# A minibinder against a hemerythrin HHE domain protein

A histidine, the middle one of three in a row, sits on a helix at the centre of this binding site. The target is a hemerythrin HHE cation binding domain-containing protein from Sphingobacteriaceae, possibly a single domain of it, and the minibinder has 82 residues. Every structure and every effect on binding described here is computed rather than measured.

Target sequence: MKRNKNLVELSKDHHHGLLLGWKIKQGLKLGVSLEEMINYIRHFAAEALFPHFDEEENQLLPFIDAEDPFRTRTLEEHQQLKELIASLSDSSTEETLLDLAAQLEAHIRFEERELFPYMETLLSEEQLEEIGKLITDIHQPYIENYPNEFWKR

Starting binder: GEEERRRNLALIEEAERITEELRRLLAEGASTKAVDEVWTEQSFAFLEIDDEYMDEYVAVYAVAFRIYLAAMERAKRLEAQQ

The two are predicted to dock like this:
Amino acid sequence: MKRNKNLVELSKDHHHGLLLGWKIKQGLKLGVSLEEMINYIRHFAAEALFPHFDEEENQLLPFIDAEDPFRTRTLEEHQQLKELIASLSDSSTEETLLDLAAQLEAHIRFEERELFPYMETLLSEEQLEEIGKLITDIHQPYIENYPNEFWKR
Amino acid sequence: GEEERRRNLALIEEAERITEELRRLLAEGASTKAVDEVWTEQSFAFLEIDDEYMDEYVAVYAVAFRIYLAAMERAKRLEAQQ
């Protein structure tokens, strides 16, 4: 895959999101408790996913028209994922966690295969460079340091 | 299909090559920039793998990740000495 250099850090975040989906499925196969997986999902959301959504919403999406269907879809999917994660509880089921993994994967695939190529075509190189500077100023790569690596059991 | 299978197996082979390149960079004491550039290639390959090949891919990825962490730690230490 080729990615405009000014979007590379956002794409690097996305592989961690796909890995979260894999970790959920692996934990289910290994019989890990839903509580343990939910604790990790909340940790990942706070440390990686929600900051990543904020960067896209504040530093990336304003470069395309507010009524653009790609922009509105991105915002809607971010909100849906935030609400799903906020709803996680002792009453959540395996189906709930698998639905989260599927929605996150679909959202990442949308951004990588549709949104980012669209923006790379729509925006000038100068605009893309401005995005890159804005992201560089604030972006912090996710560093996995969670002690309960349940997916390795 | 057969084309999909070949594409995903090629991604896993690429991940193995990236792992060996990371081993070489670790051994050389390569810079943080050089290590990060190779790791970025791994991130991009990850984005292309299909779900049904993910278990096999992650097995290779896990090895590469540990080498990446070691290479970055060595690179940071060497750069701090300059």

That histidine is target H15, and binder S43, F46, L47 and Y61 surround it. The binder's helix 2 also meets target M1, V8 and K12, while its helix 3 reaches target W22. The starting design is the first lead, and each mutant is built on the current lead and compared with it.

## Side chains around target H15 and W22

The first mutant combines F46L in helix 2 with V58A in helix 3. F46 rests against target H15, L18 and L19, and V58 against target W22. The modelled interaction gets much weaker, and neither substitution is kept. A58 still reaches W22, but L46 loses L19, and binder S43 loses its hydrogen bond to H15. Shrinking both side chains probably loosens the hydrophobic fit, though their shares cannot be separated.

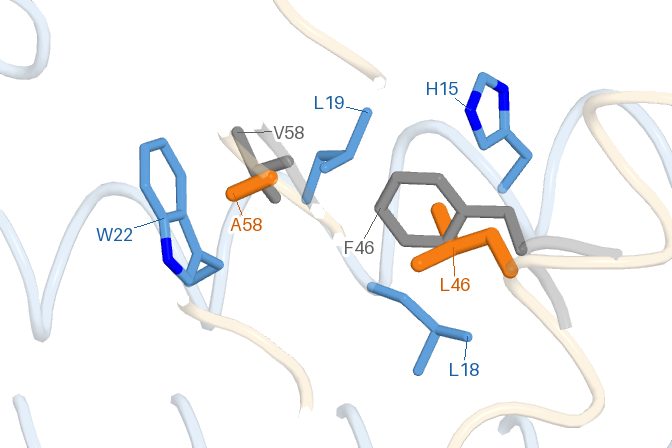
F46L and V58A beside target H15, L18, L19 and W22, with old side chains gray, new ones orange and target residues blue. In every panel, a dashed line is a polar contact in that particular model; the text counts only contacts that most of the models share.

Next come L47W and V58W. In helix 2, L47 contacts target M1, S11, H14, H15 and E112, and its backbone hydrogen-bonds to target R109; V58 lies against target W22. The result is a far weaker modelled interaction, so the lead stands. The binder cannot be placed reliably, which leaves no contacts to read. One or both tryptophans may be too bulky for the space.

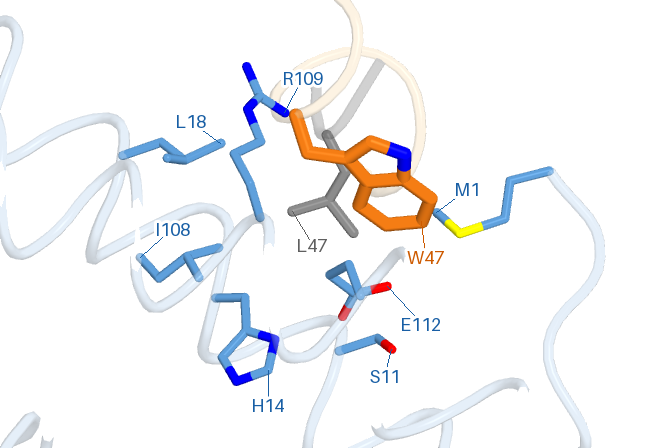
L47W, laid onto the lead's pose, near target S11, H14, R109 and E112.

F44L and L47S both alter helix 2, where F44 touches target M1 and V8, and L47 sits by target H14 and H15. The modelled interaction hardly changes, and the pair is not adopted. L44 meets target S11, while S47 keeps the backbone bond to target R109 and the contact with E112. A backbone bond needs no particular side chain, which may explain why a small one is tolerated.

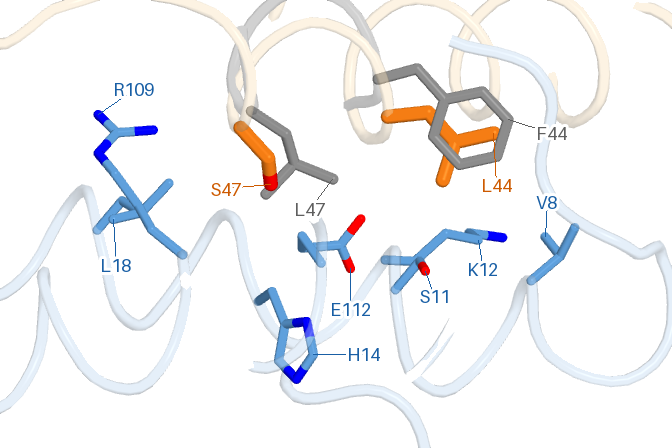
F44L and L47S with target V8, S11, H14, R109 and E112.

D51Y replaces a helix 3 aspartate that forms a salt bridge with target K25 but also lies near the negative charge of target E105. The modelled interaction weakens, so D51 stays. Y51 leans against K25 without pairing with its charge, and the hydrogen bond from binder S43 to target H15 disappears. These losses seem to outweigh any relief from repulsion.

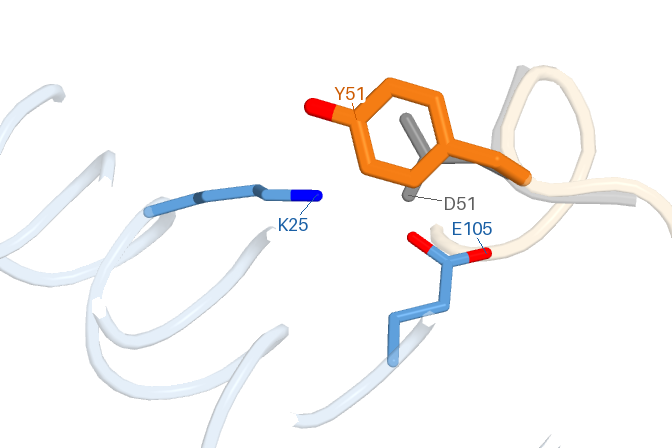
D51Y with target K25 and E105.

F46L is now paired with Y61F in helix 3. Both original rings touch target H15 and L19; F46 also reaches L18, and Y61 hydrogen-bonds to H15. This mutant weakens the modelled interaction sharply and is dropped. The binder shifts, L46 retains only H15, and neither F61 nor binder S43 hydrogen-bonds to that histidine. Losing polar and nonpolar contacts together plausibly unsettles the centre of the interface.

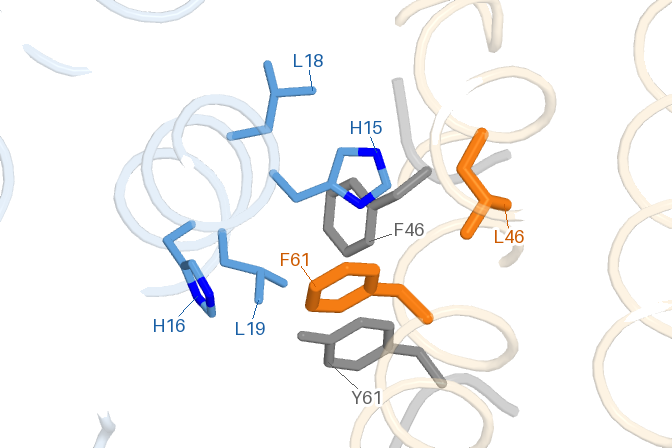
F46L and Y61F with target H15, H16, L18 and L19.

E41R changes a helix 2 residue with no lasting target contact, while Y61D replaces the tyrosine lying on target H15 and L19. The modelled interaction gets stronger, and this mutant becomes the current lead. R41 makes no steady contact either, and D61 preserves the hydrogen bond to H15. Binder W39, V58 and F65 gain contacts with target H15, L19 and H16 respectively, although binder L47 leaves M1 and H15. A shorter hydrogen-bond partner may let the helices settle differently, but a contribution from R41 cannot be excluded.

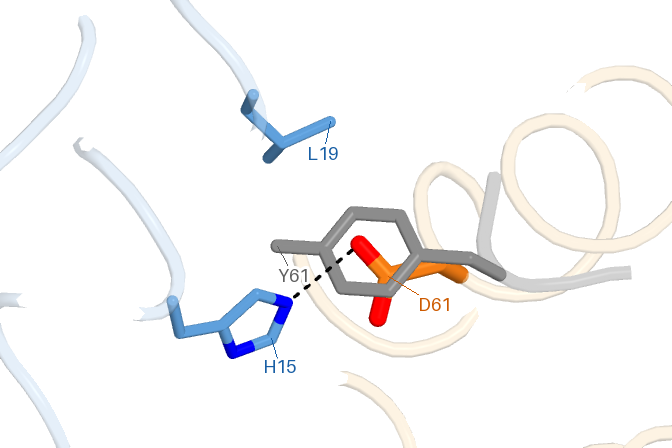
Y61D with target H15 and L19.

On this new lead, F46V is combined with D55F in helix 3. F46 covers target H15, L18 and L19, while D55 hydrogen-bonds to target W22 and forms a salt bridge with K29. A much weaker modelled interaction follows, and both are discarded. V46 reaches only H15, and F55 trades its polar partners for contact with target Q26. Either the reduced coverage or the lost polar bonds could be responsible.

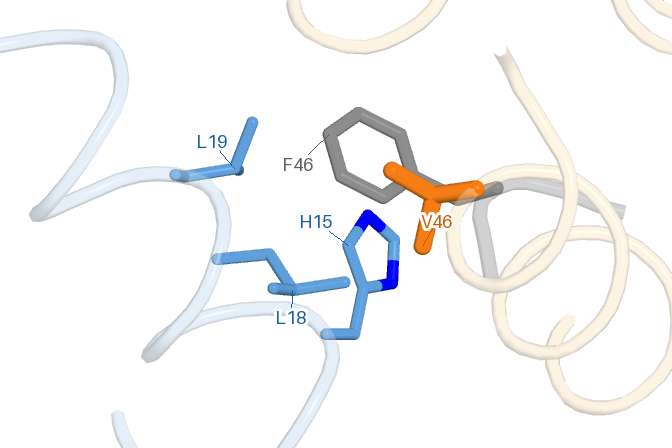
F46V with target H15, L18 and L19.

## Helix 2 and the edge by target H16

D36Q and L47E lie toward opposite ends of helix 2. D36 pairs with target K12 close to E9; L47 touches target H14 and bonds to R109 through its backbone. The modelled interaction becomes far weaker, leaving the lead as it is. No dependable bound arrangement emerges. A carboxylate near target E112 may be unfavourable, but there are no contacts to confirm this.

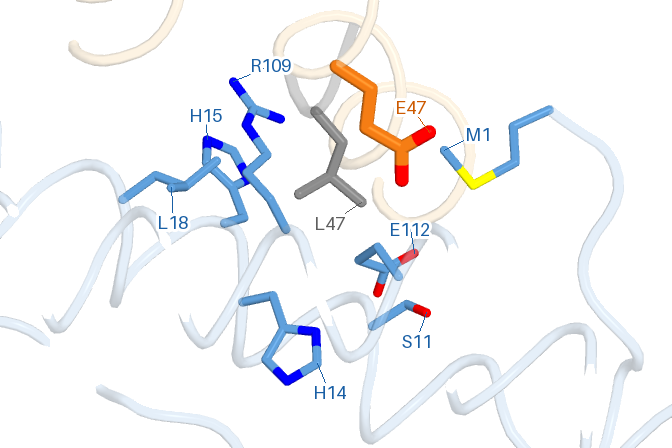
L47E, laid onto the lead's pose, near target H14, R109 and E112.

F65H changes the helix 3 ring that rests on target H16. The modelled interaction holds about level, and the lead keeps F65. H65 only grazes H16, and binder T40 and S43 no longer lie against target K12. The phenyl ring's contact appears to be dispensable.

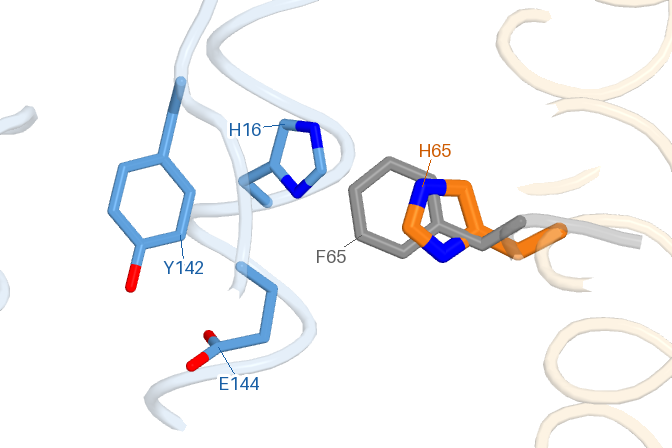
F65H with target H16, Y142 and E144.

L47D and E48D place adjacent aspartates at the end of helix 2, where L47 meets target H14 and R109, and E48 touches target M1. Here the modelled interaction weakens greatly, and the pair is set aside. D47 forms salt bridges with target R109 and R113, but leaves H14 and moves its backbone bond to R113. D48 has no steady partner, and binder S43 loses its bond to target H15. The new ion pairs may not repay the cost of stripping water from a charge and disturbing the original fit.

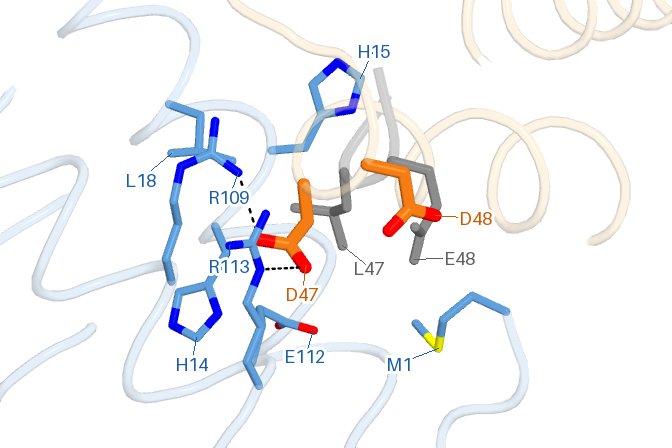
L47D and E48D with target M1, H14, R109, E112 and R113.

D36M and E48F exchange two acids for hydrophobic residues. D36 is the salt-bridge partner of target K12, and E48 lies against target M1. There is little change in the modelled interaction, so neither is carried forward. M36 just brushes K12 and F48 keeps M1, while binder F44 swaps target V8 and S11 for K2. The salt bridge looks nonessential, unless F48 offsets its loss.

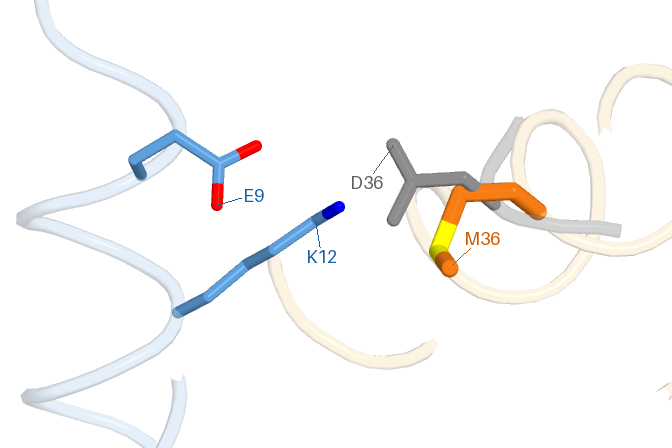
D36M with target E9 and K12.

F46N and L47Q introduce amides in place of the ring on target H15, L18 and L19 and the leucine by target H14. The modelled interaction is much weaker than the lead's, and the mutant is dropped. N46 touches only H15; Q47 touches target E112 and lacks the backbone bond to R109. Polar amides are probably a poor replacement for hydrophobic groups beside the target's leucines.

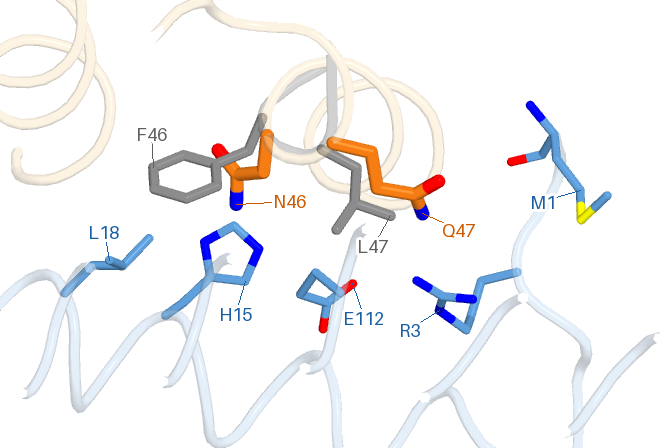
F46N and L47Q, with the old binder laid onto the new pose, near target H15, L18 and E112.

F44I and F46R replace both phenylalanines of helix 2. In the current lead, F44 contacts target R3, V8 and S11, and F46 spans target H15, L18 and L19. Together the substitutions make the modelled interaction far weaker, and they are not kept. I44 retains just R3, and R46 just H15. Uncovering the target's leucines is a likely cost, which a new salt bridge from binder D51 to target R109 does not make up.

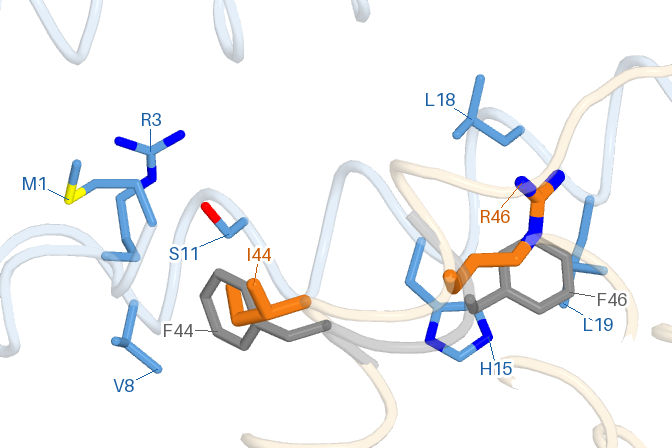
F44I and F46R with target R3, V8, S11, H15, L18 and L19.

## Helix 3 and the target loop at I143

F65M puts a flexible thioether in place of the ring on target H16. The modelled interaction strengthens, and M65 joins the current lead. Methionine touches the same histidine, so the contacts alone do not explain the gain. It may adapt to this surface better than the rigid rings of phenylalanine or histidine.

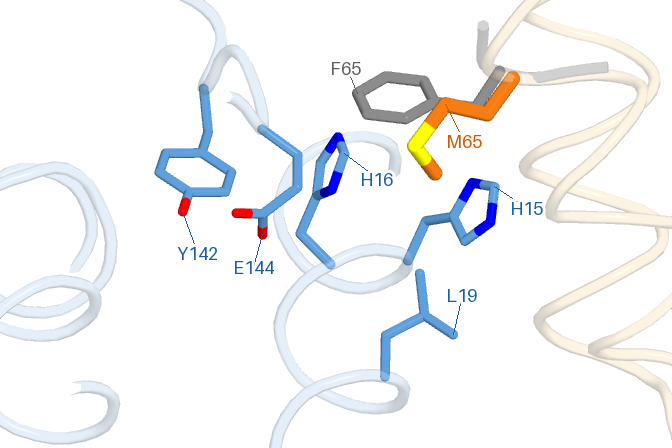
F65M with target H15, H16, L19, Y142 and E144.

E48D is next tested with L69K in helix 3. E48 now touches target M1 and hydrogen-bonds to its backbone, while L69 rests on target I143. The modelled interaction stays much the same, as does the lead. D48 scarcely reaches M1, and K69 hydrogen-bonds to target N145 and the backbone of E144. These peripheral changes may cancel, or each may matter little.

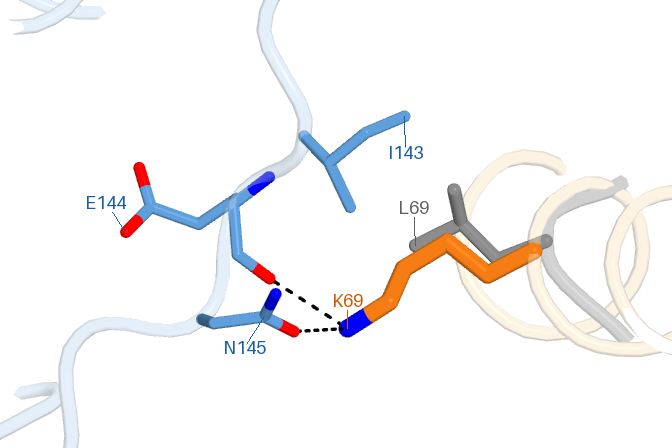
L69K with target I143, E144 and N145.

A15G in binder helix 1 and Y57M in helix 3 change residues that have no persistent contact with the target. The modelled interaction comes out stronger, and both enter the current lead. Neither new residue makes steady contact, so the interface offers no explanation. An effect on how the binder's own helices fit together is possible, and neither substitution can be credited alone.

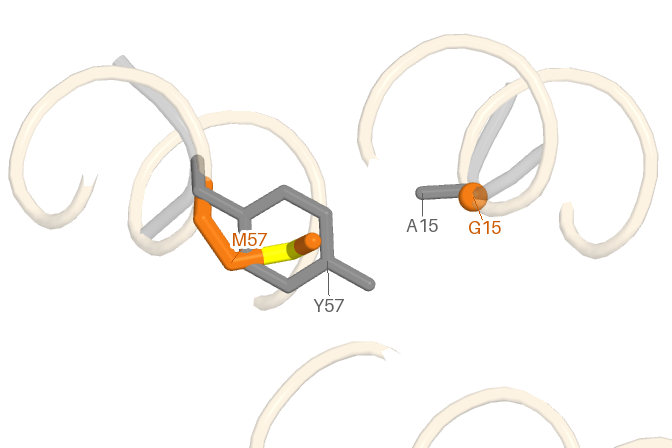
A15G and Y57M in the binder, with no target residue near enough to draw.

## The end of helix 2 and the following loop

F44L and F46L now appear together. F44 lies among target M1, R3, V8 and S11, and F46 still spans target H15, L18 and L19. The modelled interaction is essentially unchanged, and the lead keeps both phenylalanines. L44 touches only R3, while L46 holds H15 and L18. Leucine can evidently serve at position 46 in this setting, so the earlier losses with F46L may reflect the accompanying substitutions or the different lead.

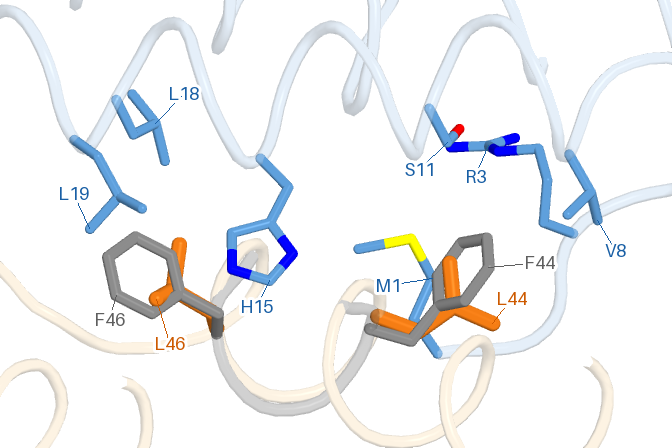
F44L and F46L with target M1, R3, V8, S11, H15, L18 and L19.

F46H changes the same ring over target H15, L18 and L19, and I49V shortens a loop residue whose backbone bonds to target R109. With this pair the modelled interaction gets far weaker, and the lead is retained. The binder's placement is too uncertain to assign contacts. A polar imidazole may suit the leucine patch poorly, as asparagine and arginine seem to, though I49V could contribute.

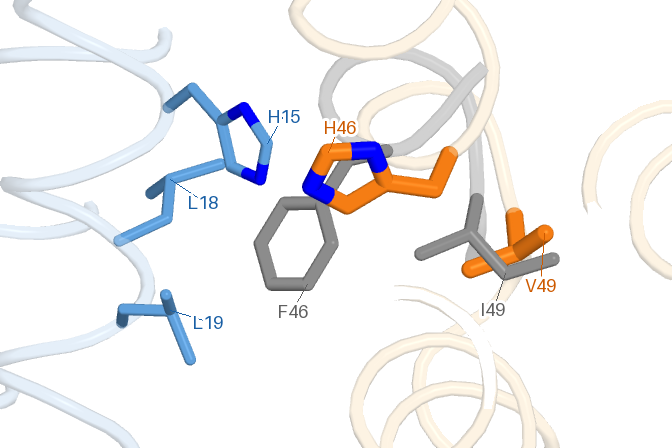
F46H and I49V, laid onto the lead's pose, with target H15, L18 and L19.

I49L alone alters that loop residue, whose only link to the target is the backbone bond to R109. No real difference appears in the modelled interaction, and I49 stays. L49 makes the same bond, consistent with a contact that depends on the main chain.

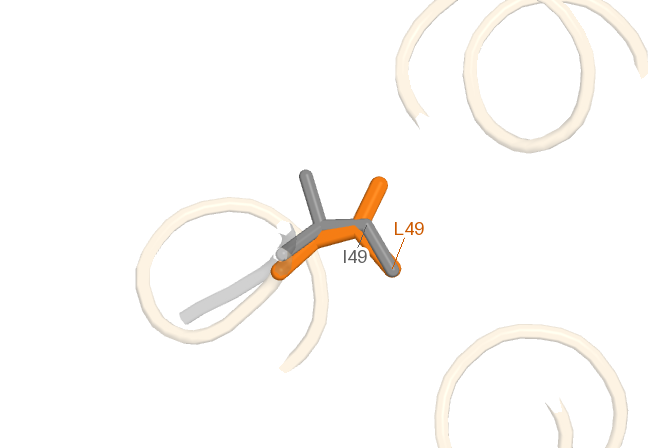
I49L in the binder loop, with no target residue near enough to draw.

## The whole interface

The best design carries A15G, E41R, Y57M, Y61D and F65M, and its modelled interaction is far stronger than that of the start. Its interface is predicted with confidence.

Final binder: GEEERRRNLALIEEGERITEELRRLLAEGASTKAVDEVWTRQSFAFLEIDDEYMDEMVAVDAVAMRIYLAAMERAKRLEAQQ

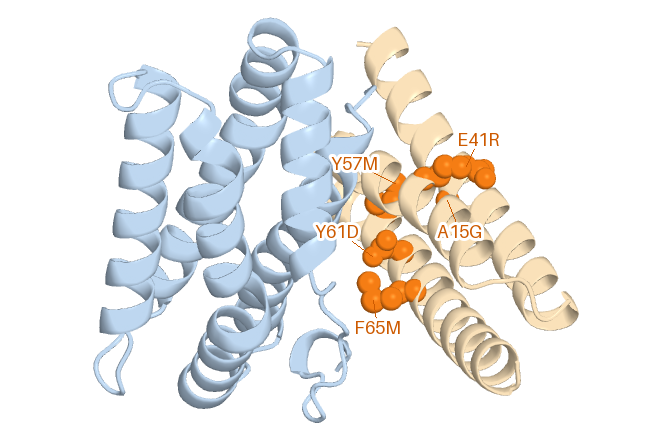
The final complex, with the target pale blue, the binder pale orange and side chains that differ from the start as orange spheres.

The predictions favor a binder that surrounds target H15 and covers the neighbouring L18 and L19. Binder position 46 calls for a sizeable hydrophobic side chain: phenylalanine reaches all of this patch, and leucine is tolerated in one setting. Every mutant with valine, asparagine, arginine or histidine there has a much weaker modelled interaction, although each carries a second substitution. Binder S43 and D61 supply hydrogen bonds to H15, with the aspartate favored over tyrosine when introduced alongside R41.

Around this centre, the predictions favor methionine at binder position 65 against target H16, and aspartate over tyrosine at 51. The best design keeps M54, D55 and V58 against target W22, along with backbone bonds from positions 47 and 49 to target R109. Position 47 accepts leucine or, alongside L44, serine, while position 49 accepts isoleucine or leucine. Binder positions 36, 44, 48 and 69 appear more forgiving.

The changes to avoid, judging from paired substitutions, are small or polar residues at 46, acids, glutamine or tryptophan at 47, and large changes in size at 58. Extra salt bridges do not rescue the modelled interaction when the fit around target H15 is disturbed.